How can a small protein cover a greasy surface that has charged residues along its edges? Nonpolar side chains gain from being hidden from water, while charges are costly to bury without a partner. This is the problem posed by a largely helical site on large ribosomal subunit protein uL10 from the FCB group of bacteria. All structures and binding effects described here come from a model, and none is an experimental finding.

Target sequence: MMKRNEKEQVVAEVAELISNSNSLFFTDFAGLTVAQSNELRREFQKTGVRYQVVKNTLIKKAMKTFSTDEAAFRYLVGPTGIAFGSDDPVAPAKVLKKFFDKNQKPATKAFVIDKQVFDGKRLNEFALMPSKPEMISAILGSLGSPISGIAGSISAVMRDLVAVLDAVEKKLPAQAS

Starting binder: SGMTRREWRRFKRRMLRDMREFQEDFNEAFESGELTPEILEAFLERLERIEKEILRRRAKALQ

Modelled complex:
């Protein structure tokens, strides 16, 4: 059991991470083996995504001191890990999708992008967006290439964005519900 | 309230126009031989803005 001072330090740390983040992803890590948990942490580290296991009451306190939006709180039931999307708000979604496809765990409880809360079942829809590091990495990989290689990389990114626009269209209702 | 498919198609058309204009401007710079690192960086920043707008609108549309 954490002492009050330690809890206050965790809340302050999480609140700072939230304030510096463009997205938050809440995971249900129940049932992950130690090996799987370590692999997930390594995958987040490789992509620059901060990942942290925090008690739900402390997550709620951190979100309340920074934001009044409580729409996510109903999802904070059971063991929770938080992935923080900083420069690339969809990077955590891509990691979680890839890992889930391989291991069938962890489920994403919910995520927050642009201050809007989404059910974790919609994770795959957001994982389709090209990520900023993914775009930059593709172009950086072309730095020693002829300018035509860089042009090809840009064209590929644009095709991916068109695919996202089309995918969202197929998901939306013909009229508001 | 959520966004309708018709409202999204209007946004999609705007983004496709912006992307087409991007491609035309980039092709012109590429063919003219004027892609300095500074100009390339400007194109990358422009593409990043388009990506971010699509992400923000997708989040709103699916709420």
């Amino acid at each position: 059991m954490m002492k009050r001072n330690e809890k206050e330090q965790v809340v302050a740390e999480v609140a700072e991470l939230i304030s510096n983040s463009n997205s938050l992803f809440f995971t249900d890590f129940a049932g992950l083996t130690v090996a799987q948990s370590n692999e997930l942490r390594r995958e987040f580290q490789k992509t620059g995504v901060r990942y942290q296991v925090v008690k739900n009451t402390l997550i709620k306190k951190a979100m309340k001191t920074f934001s009044t939006d409580e729409a996510a709180f109903r999802y904070l039931v059971g063991p929770t890990g938080i992935a923080f999307g900083s420069d690339d708000p969809v990077a955590p979604a891509k990691v979680l999708k890839k890992f889930f496809d391989k291991n069938q765990k962890p489920a994403t409880k919910a995520f927050v992008i642009d201050k809007q809360v989404f059910d974790g079942k919609r994770l795959n829809e957001f994982a389709l967006m090209p990520s900023k590091p993914e775009m930059i990495s593709a172009i950086l990989g072309s730095l020693g290439s002829p300018i035509s290689g860089i042009a090809g990389s840009i064209s590929a990114v644009m095709r991916d964005l068109v695919a996202v626009l089309d995918a969202v269209e197929k998901k939306l209702p013909a009229q508001a519900s | 309230s959520g966004m309708t498919r018709r409202e999204w198609r209007r946004f999609k058309r705007r983004m496709l126009r912006d992307m087409r204009e991007f491609q035309e401007d980039f092709n012109e710079a590429f063919e003219s031989g004027e892609l300095t690192p500074e100009i390339l960086e400007a194109f990358l920043e422009r593409l990043e803005r388009i990506e971010k707008e699509i992400l923000r609108r997708r989040a709103k549309a699916l709420q």

The binder has two helices and 63 residues, so every higher residue number belongs to the target. Replacements are always made in the binder. Each round is compared with the reference, the leading design at that point, which is initially the starting binder.

## Round 1

Problem: What happens when the second helix receives E48Y, L55F and R58E together?

Solution: Predicted binding is essentially unchanged, and the reference stays. Positions 48 and 55 previously lack steady contacts; now Y48 rests against target S131, K132 and M135, and F55 against I113, F126 and M129. E58 keeps the arginine's contact with V168 but brings a negative charge near E125. Repulsion may offset the added burial, although the effects cannot be separated.

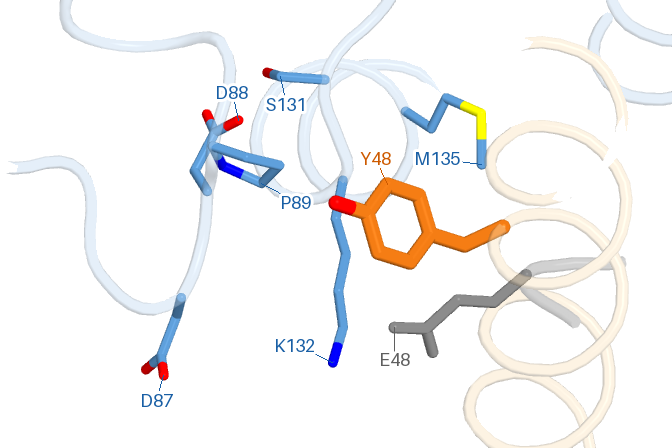
E48Y is shown near target S131, K132 and M135, with the old side chain gray, the new one orange and target residues blue. Each close-up shows one of several predicted models, with close polar atoms joined by dashes; the text counts only contacts that most of the models share.

## Round 2

Problem: How does L55I, a change of branching in the second helix, affect the design?

Solution: It makes no real difference to predicted binding and is not kept. Isoleucine reaches target M129, whereas leucine has no lasting partner. Rearranging the same atoms apparently buries too little extra surface to matter.

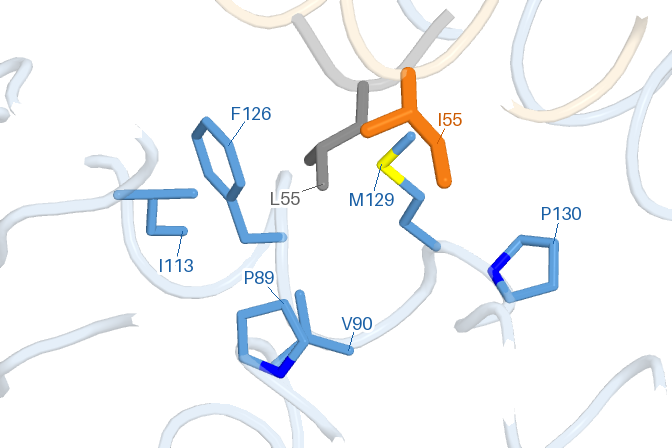
L55I is shown with target I113, F126 and M129.

## Round 3

Problem: What follows from combining F26K in the first helix with I54K and R58L in the second?

Solution: Predicted binding is greatly reduced, and the set is dropped. The model cannot place the binder reliably, leaving only the old contacts to interpret. F26 covers target A151 and I154, I54 lies against L161 and L165, and R58 meets V168. Putting lysines against such nonpolar surfaces is a likely cause, but no replacement is tested alone.

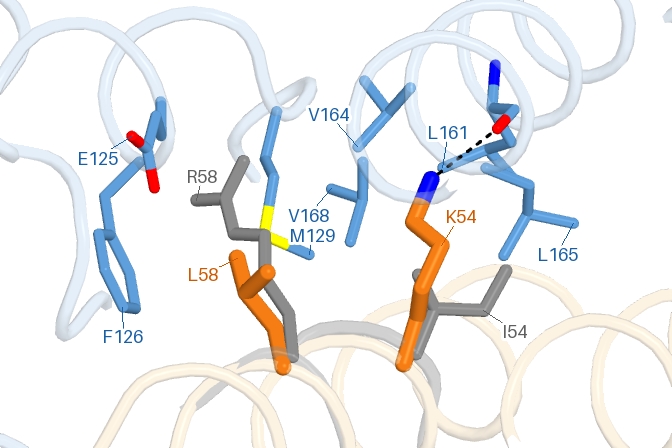
I54K and R58L are shown with target L161, V164, L165 and V168.

## Round 4

Problem: What is the effect of L47A, which shortens a side chain in the second helix?

Solution: The replacement is computed to be strongly unfavorable and is discarded. In the reference, L47 touches target V157; with alanine, no dependable arrangement of the complex emerges. Alanine suits helices well, so lost nonpolar bulk, at the interface or between the binder's own helices, is the more plausible explanation.

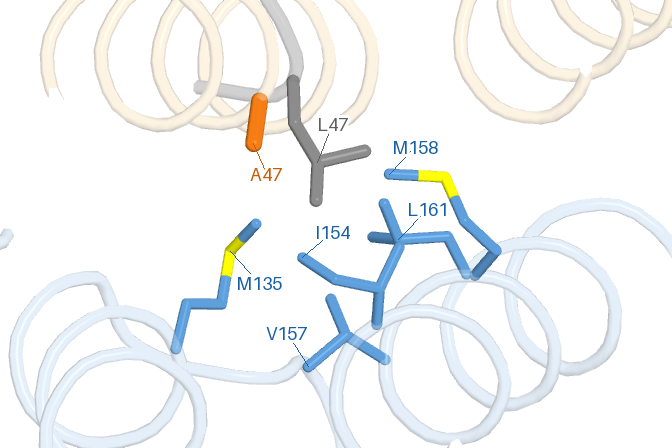
L47A is shown with target M135, V157 and L161.

## Round 5

Problem: How do M3F near the N terminus, F26P in the first helix and R56N in the second act together?

Solution: They sharply reduce predicted binding, so the reference stands. The binder's position becomes uncertain. Beforehand, M3 only grazes target L172 and P173, R56 has no regular partner, and F26 covers A151 and I154. Proline is the natural suspect because it removes that ring and disrupts helical hydrogen bonding, though the combination cannot prove it.

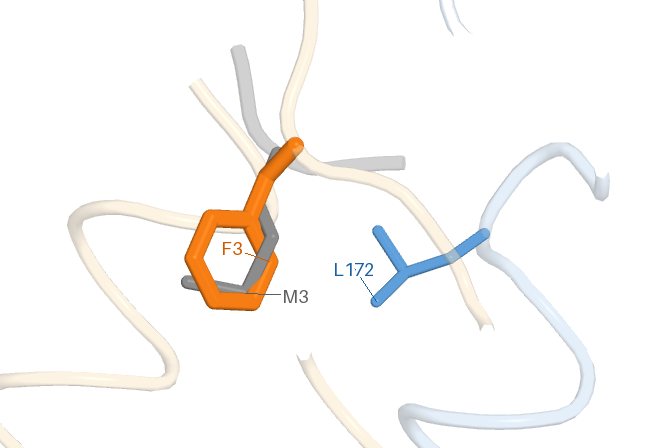
M3F is shown beside target L172.

## Round 6

Problem: What does M19F do in the middle of the first helix?

Solution: Predicted binding is reduced, and methionine stays. Both side chains contact target M158 and L161, and the ring also reaches V162. Elsewhere, binder R58 gains E125, but L16 loses L165 and L40 loses I150. A rigid ring may fit less comfortably than flexible methionine and shift the helices.

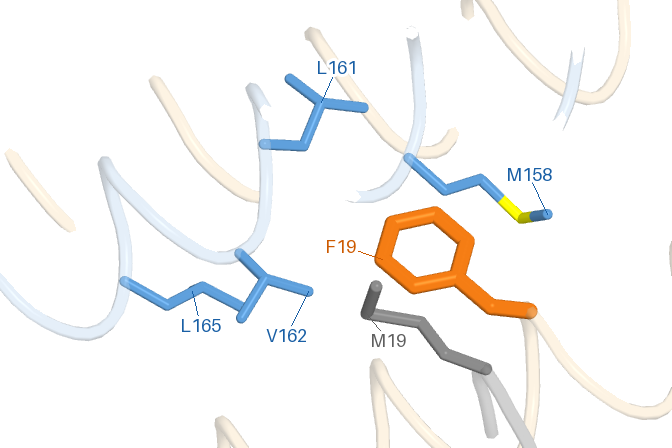
M19F is shown with target M158, L161 and V162.

## Round 7

Problem: What happens when L55F is made by itself?

Solution: Predicted binding is improved, and this design becomes the reference. Neither leucine nor phenylalanine holds a consistent target contact in this comparison, so the contacts do not explain the gain. Round 1 offers a clue, since F55 there reaches nonpolar I113, F126 and M129, a suitable setting for an aromatic ring.

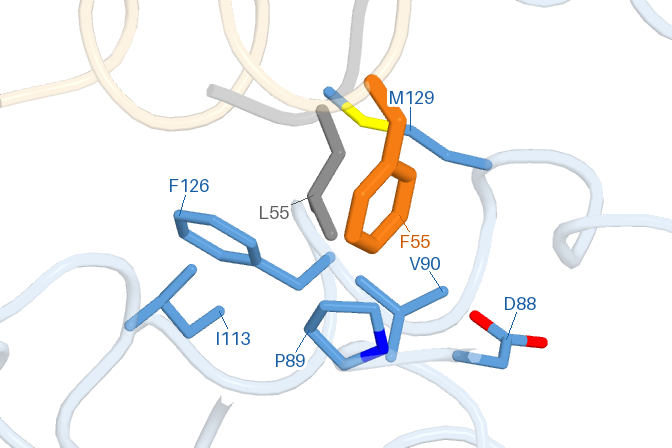
L55F is shown with target P89, V90, I113, F126 and M129.

## Round 8

Problem: How does the design respond to Q63S at its C terminus?

Solution: Predicted binding holds about level, and Q63 is retained. Serine gives up glutamine's hydrogen bond to target Q116 while still touching Q116 and F118. A bond at a chain end probably adds little because water can take its place.

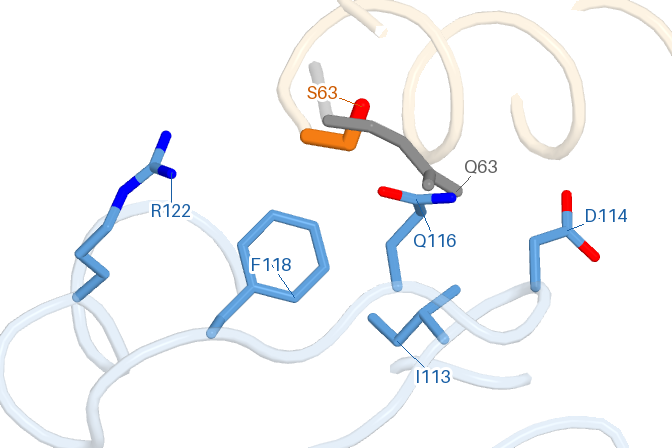
Q63S is shown with target Q116 and F118.

## Round 9

Problem: What comes of F30L in the first helix together with E51Q and R58M in the second?

Solution: The combination is computed to be favorable and becomes the reference, with F55 retained. Position 30 trades target I147 and A151 for S142, while binder F26 moves from A151 toward I139 and S142. E51 lies against K132 and L161; neutral Q51 meets M129 and M135 and hydrogen bonds to the backbone of P130. M58 keeps the arginine's contacts with M129 and V168 and adds F126 and V164. Removing charges from this largely nonpolar region plausibly helps, but this round cannot divide the credit.

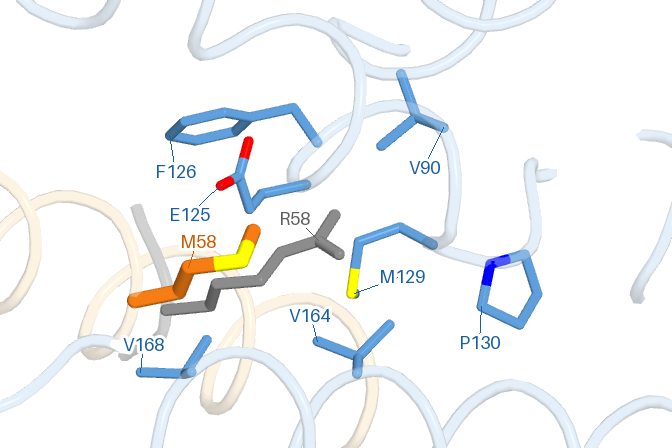
R58M is shown with target F126, M129, V164 and V168.

## Round 10

Problem: What does L62G change at the end of the second helix?

Solution: Predicted binding is about the same, so leucine remains. L62 contacts target E125, V168 and K171, whereas glycine merely brushes R122. Nearby, binder M58 gains a backbone hydrogen bond to R122 and A59 reaches F118, while a few other contacts disappear. The helix end may be able to resettle and compensate.

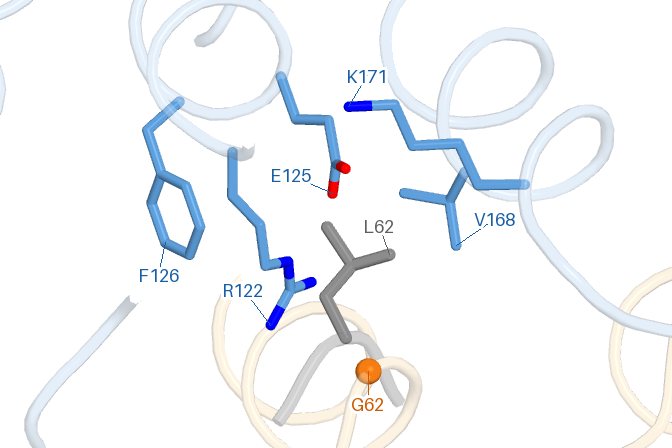
L62G is shown with target R122, E125, V168 and K171.

## Round 11

Problem: How does the binder fare with N27V in the first helix and F55E and L62R in the second?

Solution: Predicted binding is reduced, and none is adopted. Position 27 has no steady partner either way. In the current reference, F55 nestles among target P89, V90, I113, F126 and M129; glutamate loses these contacts and approaches negative D114. R62 gives up the leucine's contacts and approaches positive R122. Lost burial and either repulsion could all contribute.

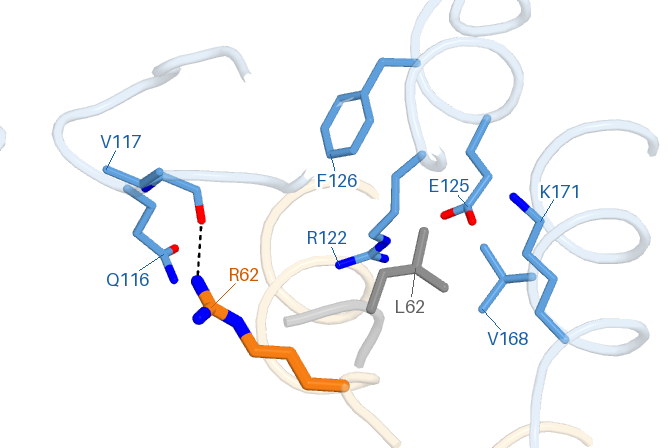
L62R is shown with target R122, E125, V168 and K171.

## Round 12

Problem: What results from A59V, a small enlargement in the second helix?

Solution: Predicted binding is improved, making this the new reference. Alanine touches target F126, and valine reaches both F126 and F118. Its extra methyl groups probably fill space beside these rings, outweighing valine's weaker preference for helices.

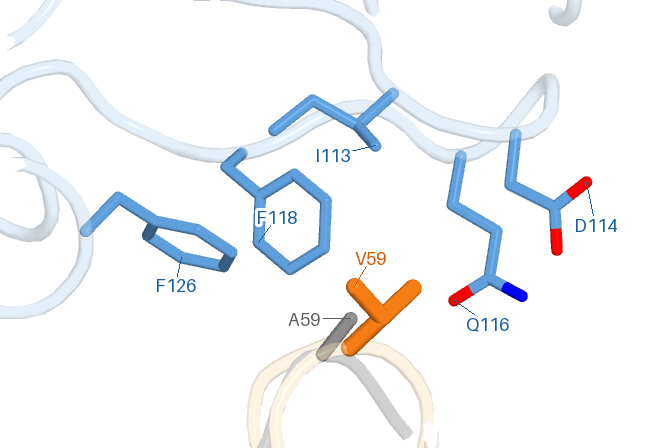
A59V is shown with target F118 and F126.

## Round 13

Problem: What is the joint effect of N27I in the first helix and L47Y and A61W in the second?

Solution: The set is computed to be highly unfavorable and is left behind. Position 27 shifts from target I150 to A151, and W61 only skims L172, which alanine contacts steadily. Y47 keeps the leucine's partners M135 and V157, adds K132, M158 and L161, and hydrogen bonds to the backbone of P130. However, binder F26 and L30 both lose S142. The larger side chains may push the binder out of position, with no single culprit established.

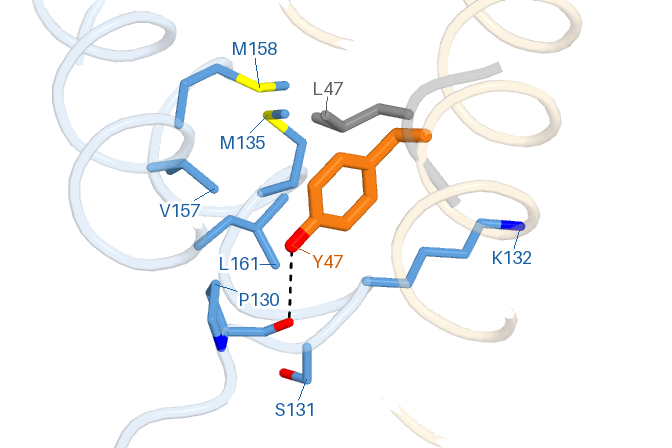
L47Y is shown with target P130, M135, V157 and L161.

## Round 14

Problem: What do R5W and K12H in the first helix do alongside I54L in the second?

Solution: Predicted binding is reduced by a wide margin, and the reference is kept. W5 still touches target E169 and L172 but loses the arginine's hydrogen bonds to their backbones and its hold on P173 and A174. H12 replaces the lysine's salt bridges to D166 and E169 with a hydrogen bond to E169. L54 keeps the isoleucine's contacts and adds V164. Weakened polar pairing seems the likeliest cause, though the changes are not isolated.

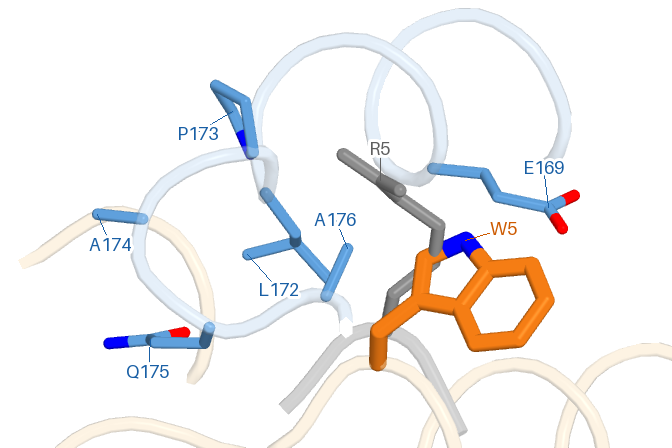
R5W is shown with target E169, L172, P173 and A174.

## Round 15

Problem: How does Q23N, which shortens an amide in the first helix, compare?

Solution: Predicted binding is practically unchanged, and glutamine stays. Q23 touches target I154 and hydrogen bonds to S155, while asparagine contacts M158 instead. Binder L30 and L35 also lose S142 and L143, respectively. These particular contacts appear dispensable.

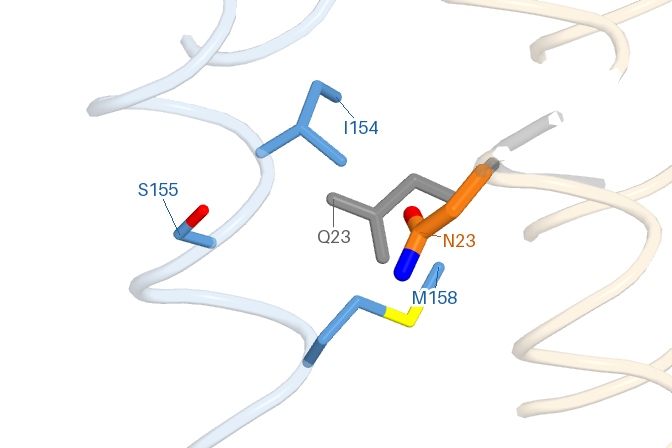
Q23N is shown with target I154, S155 and M158.

## Round 16

Problem: What happens when I54V trims one carbon from the second helix?

Solution: The computed effect is neutral, and the reference stands. Valine keeps target M129 and L165 but no longer reaches L161, which binder Q51 also loses. A slightly smaller branched side chain seems to cover enough of this nonpolar surface.

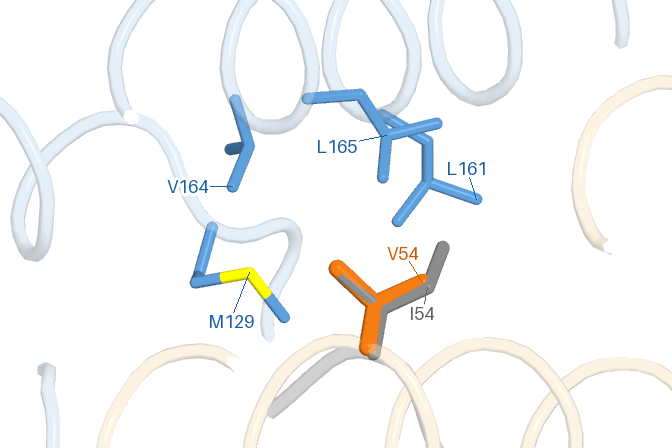
I54V is shown with target M129, L161 and L165.

## Round 17

Problem: What does exchanging one basic residue for another, R5K, do at the start of the first helix?

Solution: Predicted binding is much as before, so arginine is kept. Lysine has fewer close neighbors but preserves the hydrogen bonds to the backbones of target E169, L172 and P173. The bond to P173 uses the binder's own backbone; for the others, a long, positive donor apparently suffices.

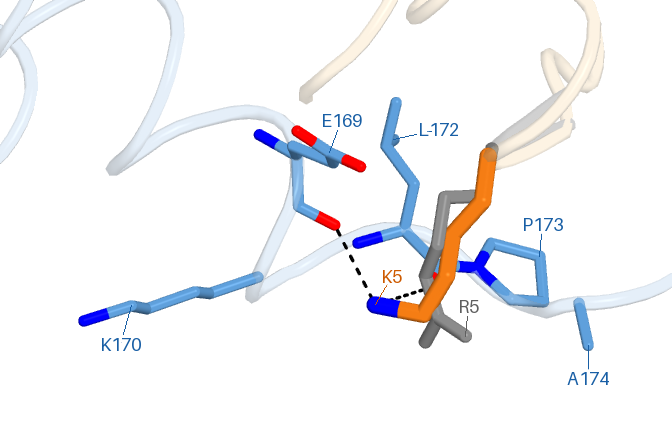
R5K is shown with target E169, L172 and P173.

## Round 18

Problem: What follows when M58R restores the starting residue in the second helix?

Solution: Predicted binding is greatly reduced, and methionine remains. Like M58, arginine contacts target F126, V164 and V168, and it adds a hydrogen bond to the backbone of E125. Elsewhere, binder L16, L30 and L35 lose contacts. The new bond probably cannot repay the cost of a charge in this nonpolar setting. This single reversal suggests that R58M contributes to the gain in round 9.

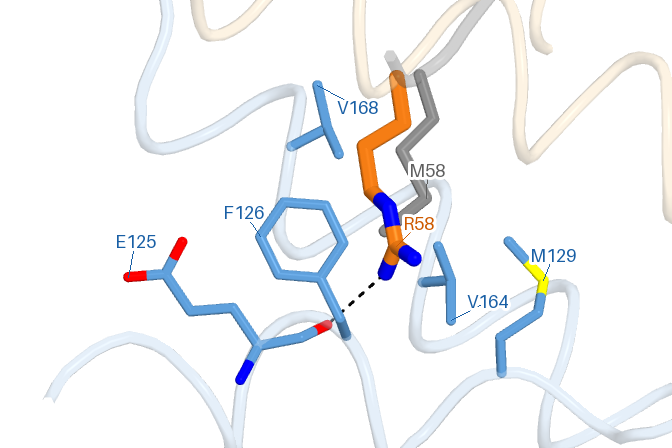
M58R is shown with target E125, F126, V164 and V168.

## The resulting design

The best design overall comes from round 12 and carries F30L, E51Q, L55F, R58M and A59V. Its predicted binding is greatly improved over the start, and its interface is modelled with confidence.

Final binder: SGMTRREWRRFKRRMLRDMREFQEDFNEALESGELTPEILEAFLERLERIQKEIFRRMVKALQ

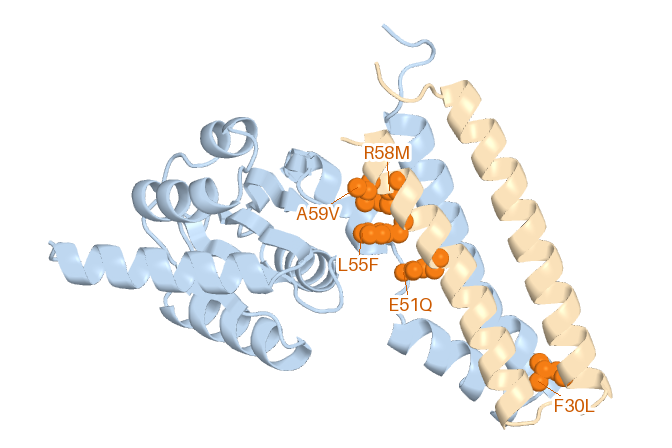
The whole final complex is shown with the target pale blue, the binder pale orange and side chains that differ from the start as orange spheres.

## What this target wants

The predictions favor nonpolar side chains from the second helix around target F126: an aromatic ring at binder position 55, methionine at 58 and valine at 59. Along the target's long helix, from I154 to L165, they favor flexible methionine at 19, leucine at 47 and isoleucine or valine at 54. F26 and neutral Q51 also sit in this interface, although their support comes only from combined replacements.

At the acidic edge near target D166 and E169, the models favor arginine or lysine at binder position 5 and, less certainly, lysine at 12. Positions 23, 62 and 63 tolerate the smaller residues tried.

The predictions argue against alanine at 47, phenylalanine at 19 and arginine at 58. Combined replacements also warn against charges facing nonpolar patches, like charges near target D114 or R122, proline within a helix and several bulky additions at once. Additional contacts alone do not ensure better predicted binding, because each side chain must suit the size and polarity of the space it enters.